Designing a minibinder against a YbjN domain-containing protein

The target was a YbjN domain-containing protein from Cyanophyceae.

Target sequence: MTLDPIAPTLAPDSEASLELGLNPIEIIEAVISGLDQSGNPLVNHSDDSSIWKFTYGSATVFVQLTGIGADSTITTWSPVLNLPVANPPGLYEKLLELNWLTTLEARFAIFEHQVMILTSRTLAEIGPGEIARGITIVANLADDYDDALQAEFPAA

Starting binder sequence: QFKGLLEIVKARDYEKFREFLREGRKSKNPKKYYRDLIKELAKLIEEVGDKDLEVRSRLRSGLEITVTIFEYAVLPKSEFGIYSAIYLNQ

In silico complex, binder last:
Amino acid sequence: MTLDPIAPTLAPDSEASLELGLNPIEIIEAVISGLDQSGNPLVNHSDDSSIWKFTYGSATVFVQLTGIGADSTITTWSPVLNLPVANPPGLYEKLLELNWLTTLEARFAIFEHQVMILTSRTLAEIGPGEIARGITIVANLADDYDDALQAEFPAA
Amino acid sequence: QFKGLLEIVKARDYEKFREFLREGRKSKNPKKYYRDLIKELAKLIEEVGDKDLEVRSRLRSGLEITVTIFEYAVLPKSEFGIYSAIYLNQ
Repeated sequence: MTLDPIAPTLAPDSEASLELGLNPIEIIEAVISGLDQSGNPLVNHSDDSSIWKFTYGSATVFVQLTGIGADSTITTWSPVLNLPVANPPGLYEKLLELNWLTTLEARFAIFEHQVMILTSRTLAEIGPGEIARGITIVANLADDYDDALQAEFPAA
Repeated sequence: QFKGLLEIVKARDYEKFREFLREGRKSKNPKKYYRDLIKELAKLIEEVGDKDLEVRSRLRSGLEITVTIFEYAVLPKSEFGIYSAIYLNQ
């Protein structure tokens, strides 16, 4: 998989673009442009998905759009902490508390030996604001909590 | 300070629209920058009205994106929801 700079010229035309406004790829790229702090956000377009990578504060954030049309799925995630940690039960309790108190529609989860903050939903019946919100919340939560979790839960 | 924003949206020059969003992050006063961009987008939506529904819809998409970035990435949590209430609850 190769990640490239976001193209300056054309967004792909898709069946989801039959609406009068911006299509989902245009929305995602606009949101990333407003959030990215690296100066060089990256993208890979394949036949059945697109993946973006950008930097927000201390966080590396990924966005994936899978499929075409209203049944497409957008998933945003950021790794915040590598496992294993010295106090796993303490970490798990903290993550569950944060999921109740702080994360809104996003959630902390464990995947591939990392704690992630993520959200995922279909594009059916959501608009530009909801797409922007999912990306922005994950980026903000990852940046807010990555250093704090790493400091509280040092590696094993 | 958003010279040519309507023409950019009419022309579908989304790279230049993305440049406006990037410039806000680099601004000396990001809060003022994004507030002013939101006001300009809202003004352009009003001016276009029903004359061009596609352009109006593109401007609306831009407004929704910009308000969301502003509220969740720029404003302190104590100001959460104010601009969404003003500009997005139609």

All structures and binding outcomes described here were predicted by computation, and none was measured.

The first variant combined Y14K and R18V in the binder's second helix, and predicted affinity was far lower. Y14 had rested against target L22 and E26. R18 had lain across target E29, A30 and S33, forming a salt bridge with E29 and a hydrogen bond to the backbone of A7. The variant could not be placed reliably on the target, so its new contacts were unknown, and neither change could be blamed alone. The starting design remained the running best.

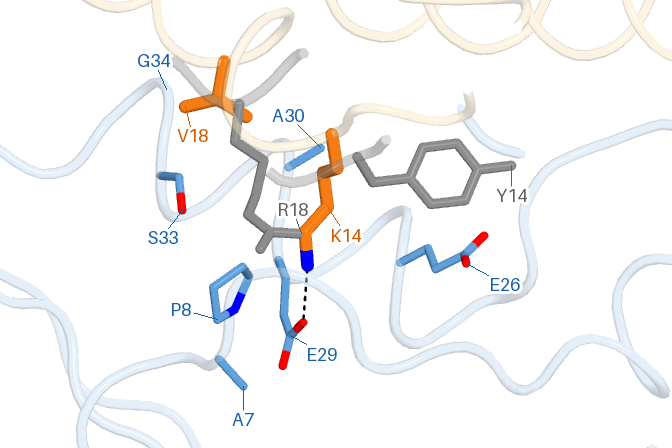
Binder changes Y14K and R18V near target A7, E26, E29, A30 and S33, with old side chains gray, new ones orange and target residues blue. In every panel, a dashed line is a polar contact in that particular model; the text counts only contacts that most of the models share.

A73L, in the binder's fourth helix, was expected to hurt binding. Alanine had touched target Y56 and hydrogen-bonded to it through the binder backbone. Leucine still met Y56 and reached target L35, but the hydrogen bond disappeared and binder I69 lost its own contact with L35. The larger side chain may have crowded a close fit, and it was not kept.

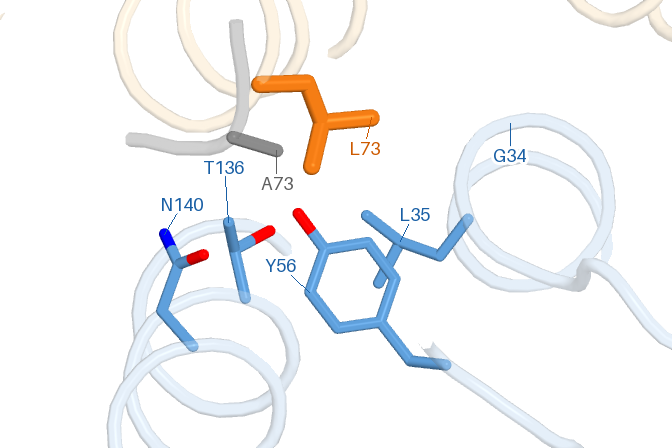
Binder change A73L with target G34, L35, Y56, T136 and N140.

With G62L, also in the fourth helix, computed binding went up sharply. Glycine had made no lasting contact, whereas leucine settled against target L22. It probably helped by burying hydrophobic surface, and it may also have steadied the helix, since leucine favors that conformation much more than glycine does. The gain came despite lost contacts between binder S57, S61 and I69 and target G21, L22 and L35, respectively. This variant became the running best.

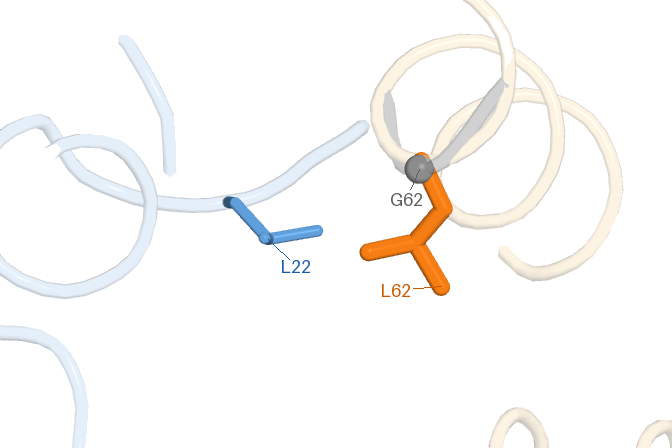
Binder change G62L beside target L22.

Back in the second helix, R18I was predicted to diminish binding greatly. In the running best, the arginine hydrogen-bonded to target T9 and lay along E29, A30 and S33. Isoleucine retained only A30 and S33, while binder R22 lost its hold on target S33, hydrogen bond included. The site seemed to need a long side chain with a polar tip, which would also fit the earlier result with valine. Arginine stayed.

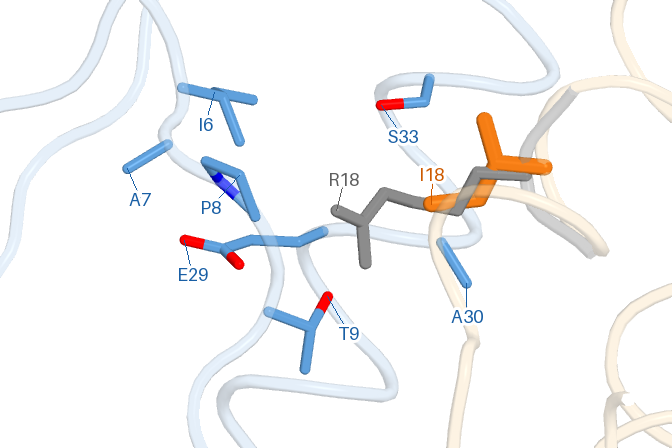
Binder change R18I with target T9, E29, A30 and S33.

Predicted affinity was lower with R25L, farther along the same helix. Arginine had touched target G34 and donated a hydrogen bond to its backbone, while leucine leaned on target L35 instead. A hydrocarbon side chain cannot satisfy a backbone carbonyl, and the new hydrophobic contact apparently did not make up the difference. The change was dropped.

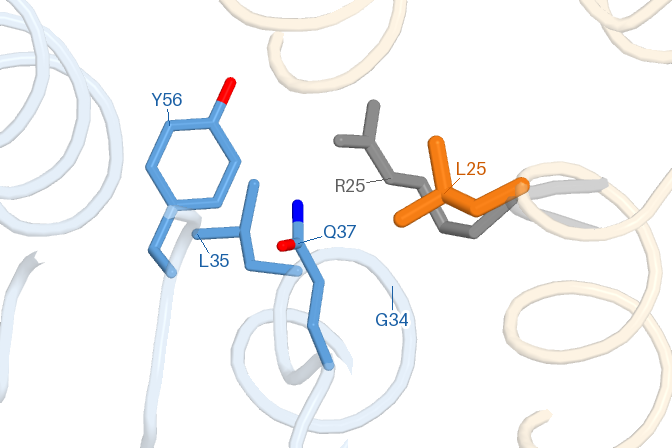
Binder change R25L with target G34, L35, Q37 and Y56.

L53F, in the fourth helix, left computed binding about the same. Neither leucine nor phenylalanine made sustained contact with the target, so the ring presumably had no target surface to cover. Binder S61 regained its contact with target L22 to no evident benefit, and the running best stood.

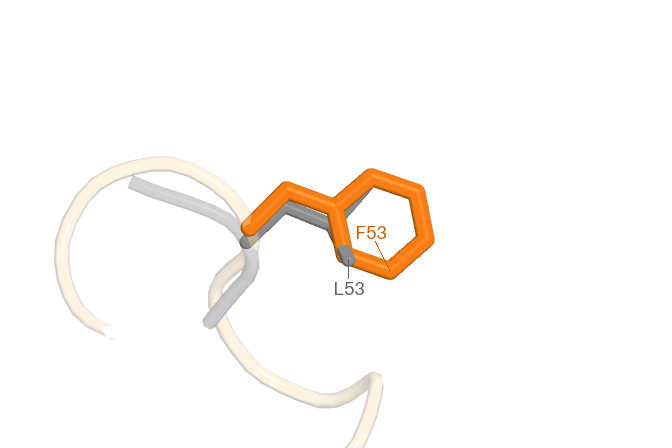
Binder change L53F, with no target residue near enough to be drawn.

The next variant paired S61V with T68D in the fourth helix, and computed binding went down. Serine had touched target P128, and valine added L22 and I27. Aspartate sat against target A132 and R133 as threonine had, but gained no salt bridge with the arginine. Binder E64 also slipped away from target P128. Partly burying an unpaired charge may have been costly, although the two changes could not be separated. Neither was carried forward.

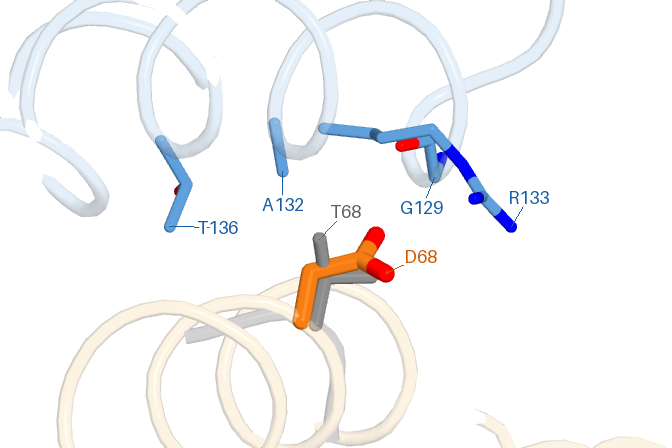
Binder change T68D with target G129, A132, R133 and T136.

S61W on its own was expected to hurt binding badly. Tryptophan kept the serine's contact with target P128 and extended to E26 and I27, but binder Y14, R58 and L62 all lost touch with target L22. The bulky ring probably disrupted the cluster around that leucine, showing how a side chain can gain contacts at its neighbors' expense. Serine was retained.

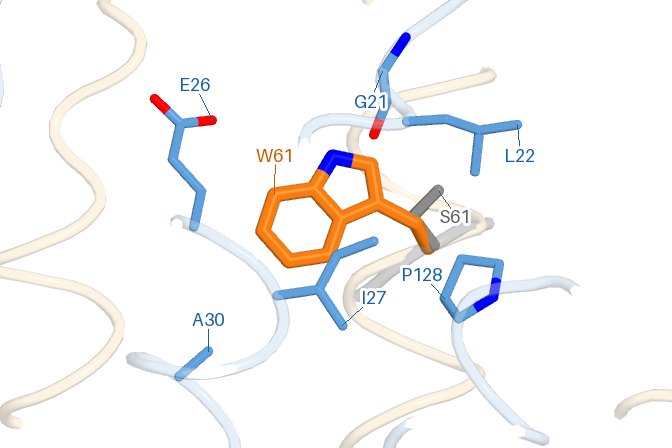
Binder change S61W with target L22, E26, I27 and P128.

I65T, one turn along the fourth helix, lowered predicted affinity. Isoleucine had covered a hydrophobic patch formed by I27, A30 and V31 on a target helix, whereas the smaller, more polar threonine reached only V31. Binder S61 gained a hydrogen bond to the backbone of target L22, but this seemingly did not repay the lost nonpolar packing. The running best kept its isoleucine.

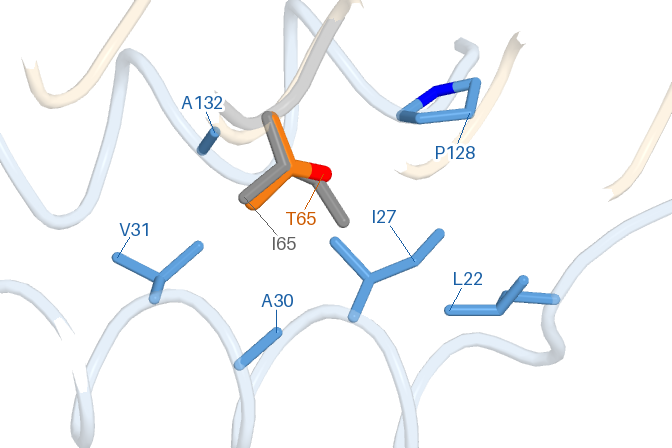
Binder change I65T with target I27, A30 and V31.

R35E, in the binder's third helix, was predicted to boost binding. Neither residue engaged the target consistently, so direct contacts did not explain the result. Elsewhere, binder S57 recovered its hydrogen bond to the backbone of target G21, and binder S61 again met target L22. The charge reversal may have acted indirectly, through the binder's fold or through longer-range electrostatics. R35E joined G62L in the running best.

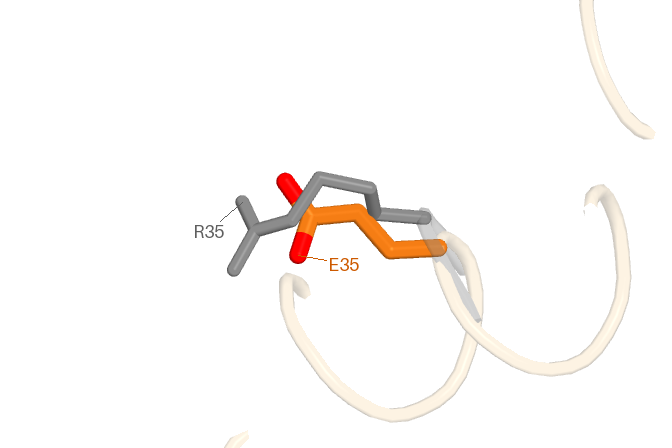
Binder change R35E, with no target residue near enough to be drawn.

T68V in the fourth helix came together with F80R in a binder loop, and predicted affinity was higher. Valine, which resembles threonine with a methyl in place of the hydroxyl, kept the contacts with target A132 and R133. It may have better suited the alanine and the nonpolar stem of the arginine. F80 had had no regular partner on the target, whereas R80 hydrogen-bonded to target N140. Either change or both could have supplied the gain, and both entered the running best.

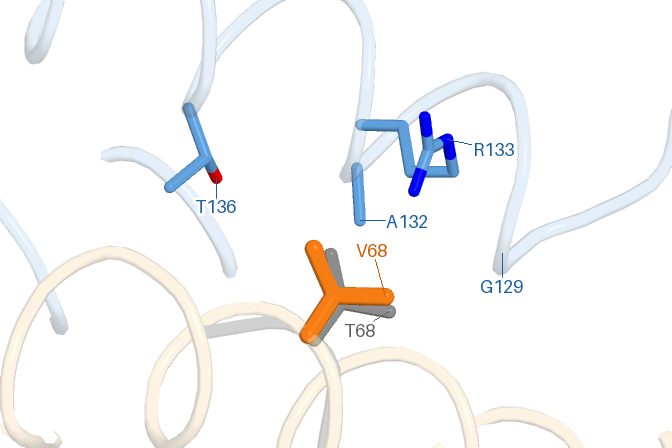
Binder change T68V with target G129, A132, R133 and T136.

When L62G and V68T restored two starting residues in the fourth helix, computed binding went down. Glycine gave up the contact with target L22, while threonine met target A132 and R133 just as valine had. A renewed salt bridge between binder R18 and target E29 was not enough to compensate. The result agreed with the earlier benefit of L62 but did not establish a separate role for V68. Both stayed in the running best.

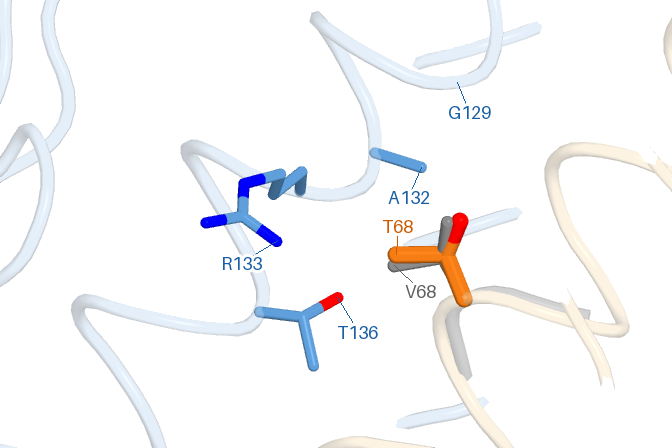
Binder change V68T with target G129, A132, R133 and T136.

Y14L in the second helix, combined with A73S in the fourth, made little difference to predicted affinity. Leucine preserved the tyrosine's contacts with target L22 and E26, and serine stayed against target Y56 as alanine had. Unless opposing effects canceled, this suggested that binder position 14 did not require an aromatic ring and that position 73 could accept another small residue. The pair was not adopted.

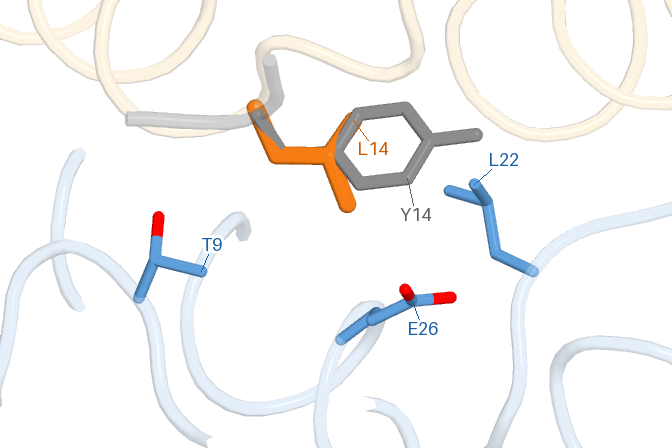
Binder change Y14L with target T9, L22 and E26.

Computed binding was essentially unchanged by Y72F in the fourth helix. Removing the hydroxyl cost a hydrogen bond to target R133, but the ring still lay on target T136 and I137 and now also pressed against L104 and R133. Its backbone hydrogen bond to target N140 survived. The ring seemed to matter more than the hydroxyl, or else the added packing offset the loss. Tyrosine was left in place.

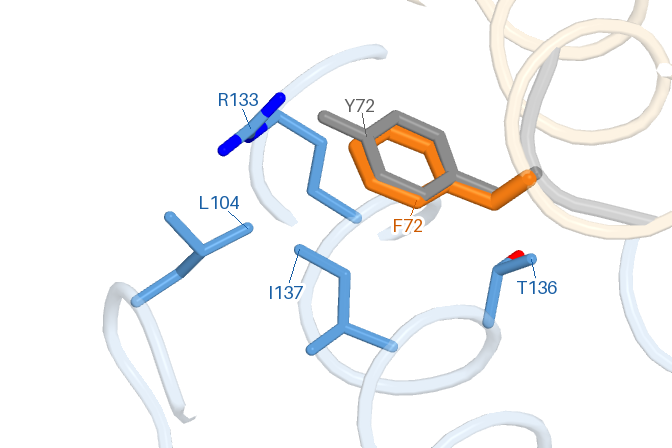
Binder change Y72F with target L104, R133, T136 and I137.

Together, R12N in a binder loop and E54V in the fourth helix were predicted to diminish binding. R12 had only grazed target S17, and asparagine formed a hydrogen bond to target S14. Valine touched target L20 as glutamate had. These contacts offered no clear reason for the decline, and neither change was kept.

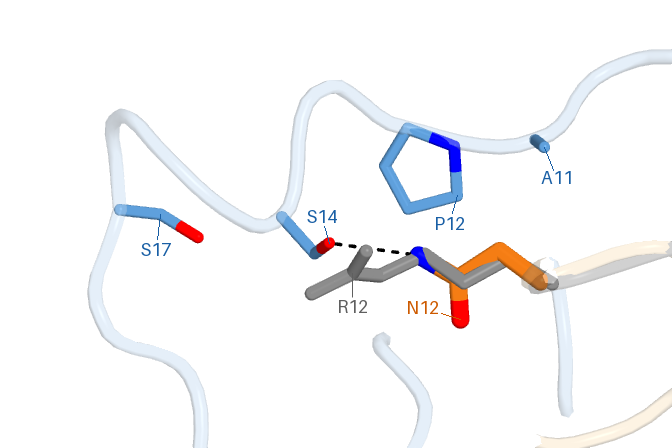
Binder change R12N with target A11, P12, S14 and S17.

The best design overall carried R35E, G62L, T68V and F80R. Its predicted affinity was far higher than that of the starting design, and its interface was modelled with confidence.

Final binder sequence: QFKGLLEIVKARDYEKFREFLREGRKSKNPKKYYEDLIKELAKLIEEVGDKDLEVRSRLRSLLEITVVIFEYAVLPKSERGIYSAIYLNQ

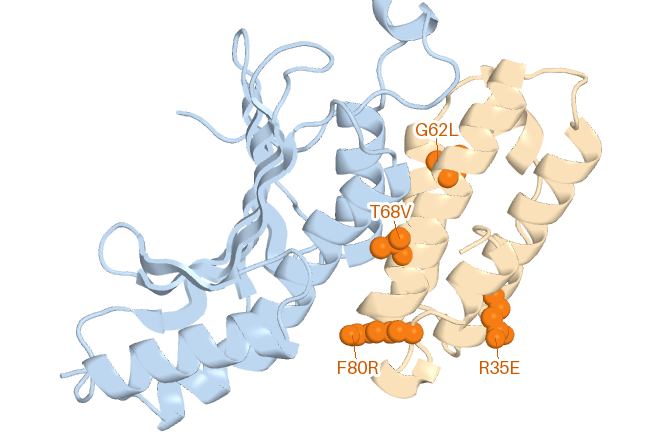
The whole final complex, with the target pale blue, the binder pale orange and the side chains from R35E, G62L, T68V and F80R as orange spheres.

Against this target, the predictions favored a binder whose fourth helix supplied well-fitted hydrophobic side chains. Leucine at binder position 62, against target L22, was the clearest gain, and isoleucine at 65 was preferred to threonine over target I27, A30 and V31. At binder position 72, either tyrosine or phenylalanine served to cover target T136 and I137. On the second helix, position 14 appeared to accept tyrosine or leucine, while arginine was preferred at 18 and 25, probably for its reach and hydrogen bonding. Binder V68 and R80 were favored as a pair, and E35 was favored without any steady contact.

The predictions argued against large side chains at binder positions 61 and 73, where serine and alanine fitted, and especially against bulk that disturbed the packing around target L22. They also disfavored replacing the binder's arginines at 18 and 25 with aliphatic residues, placing a smaller polar residue at 65 and, less certainly, putting a negative charge at 68.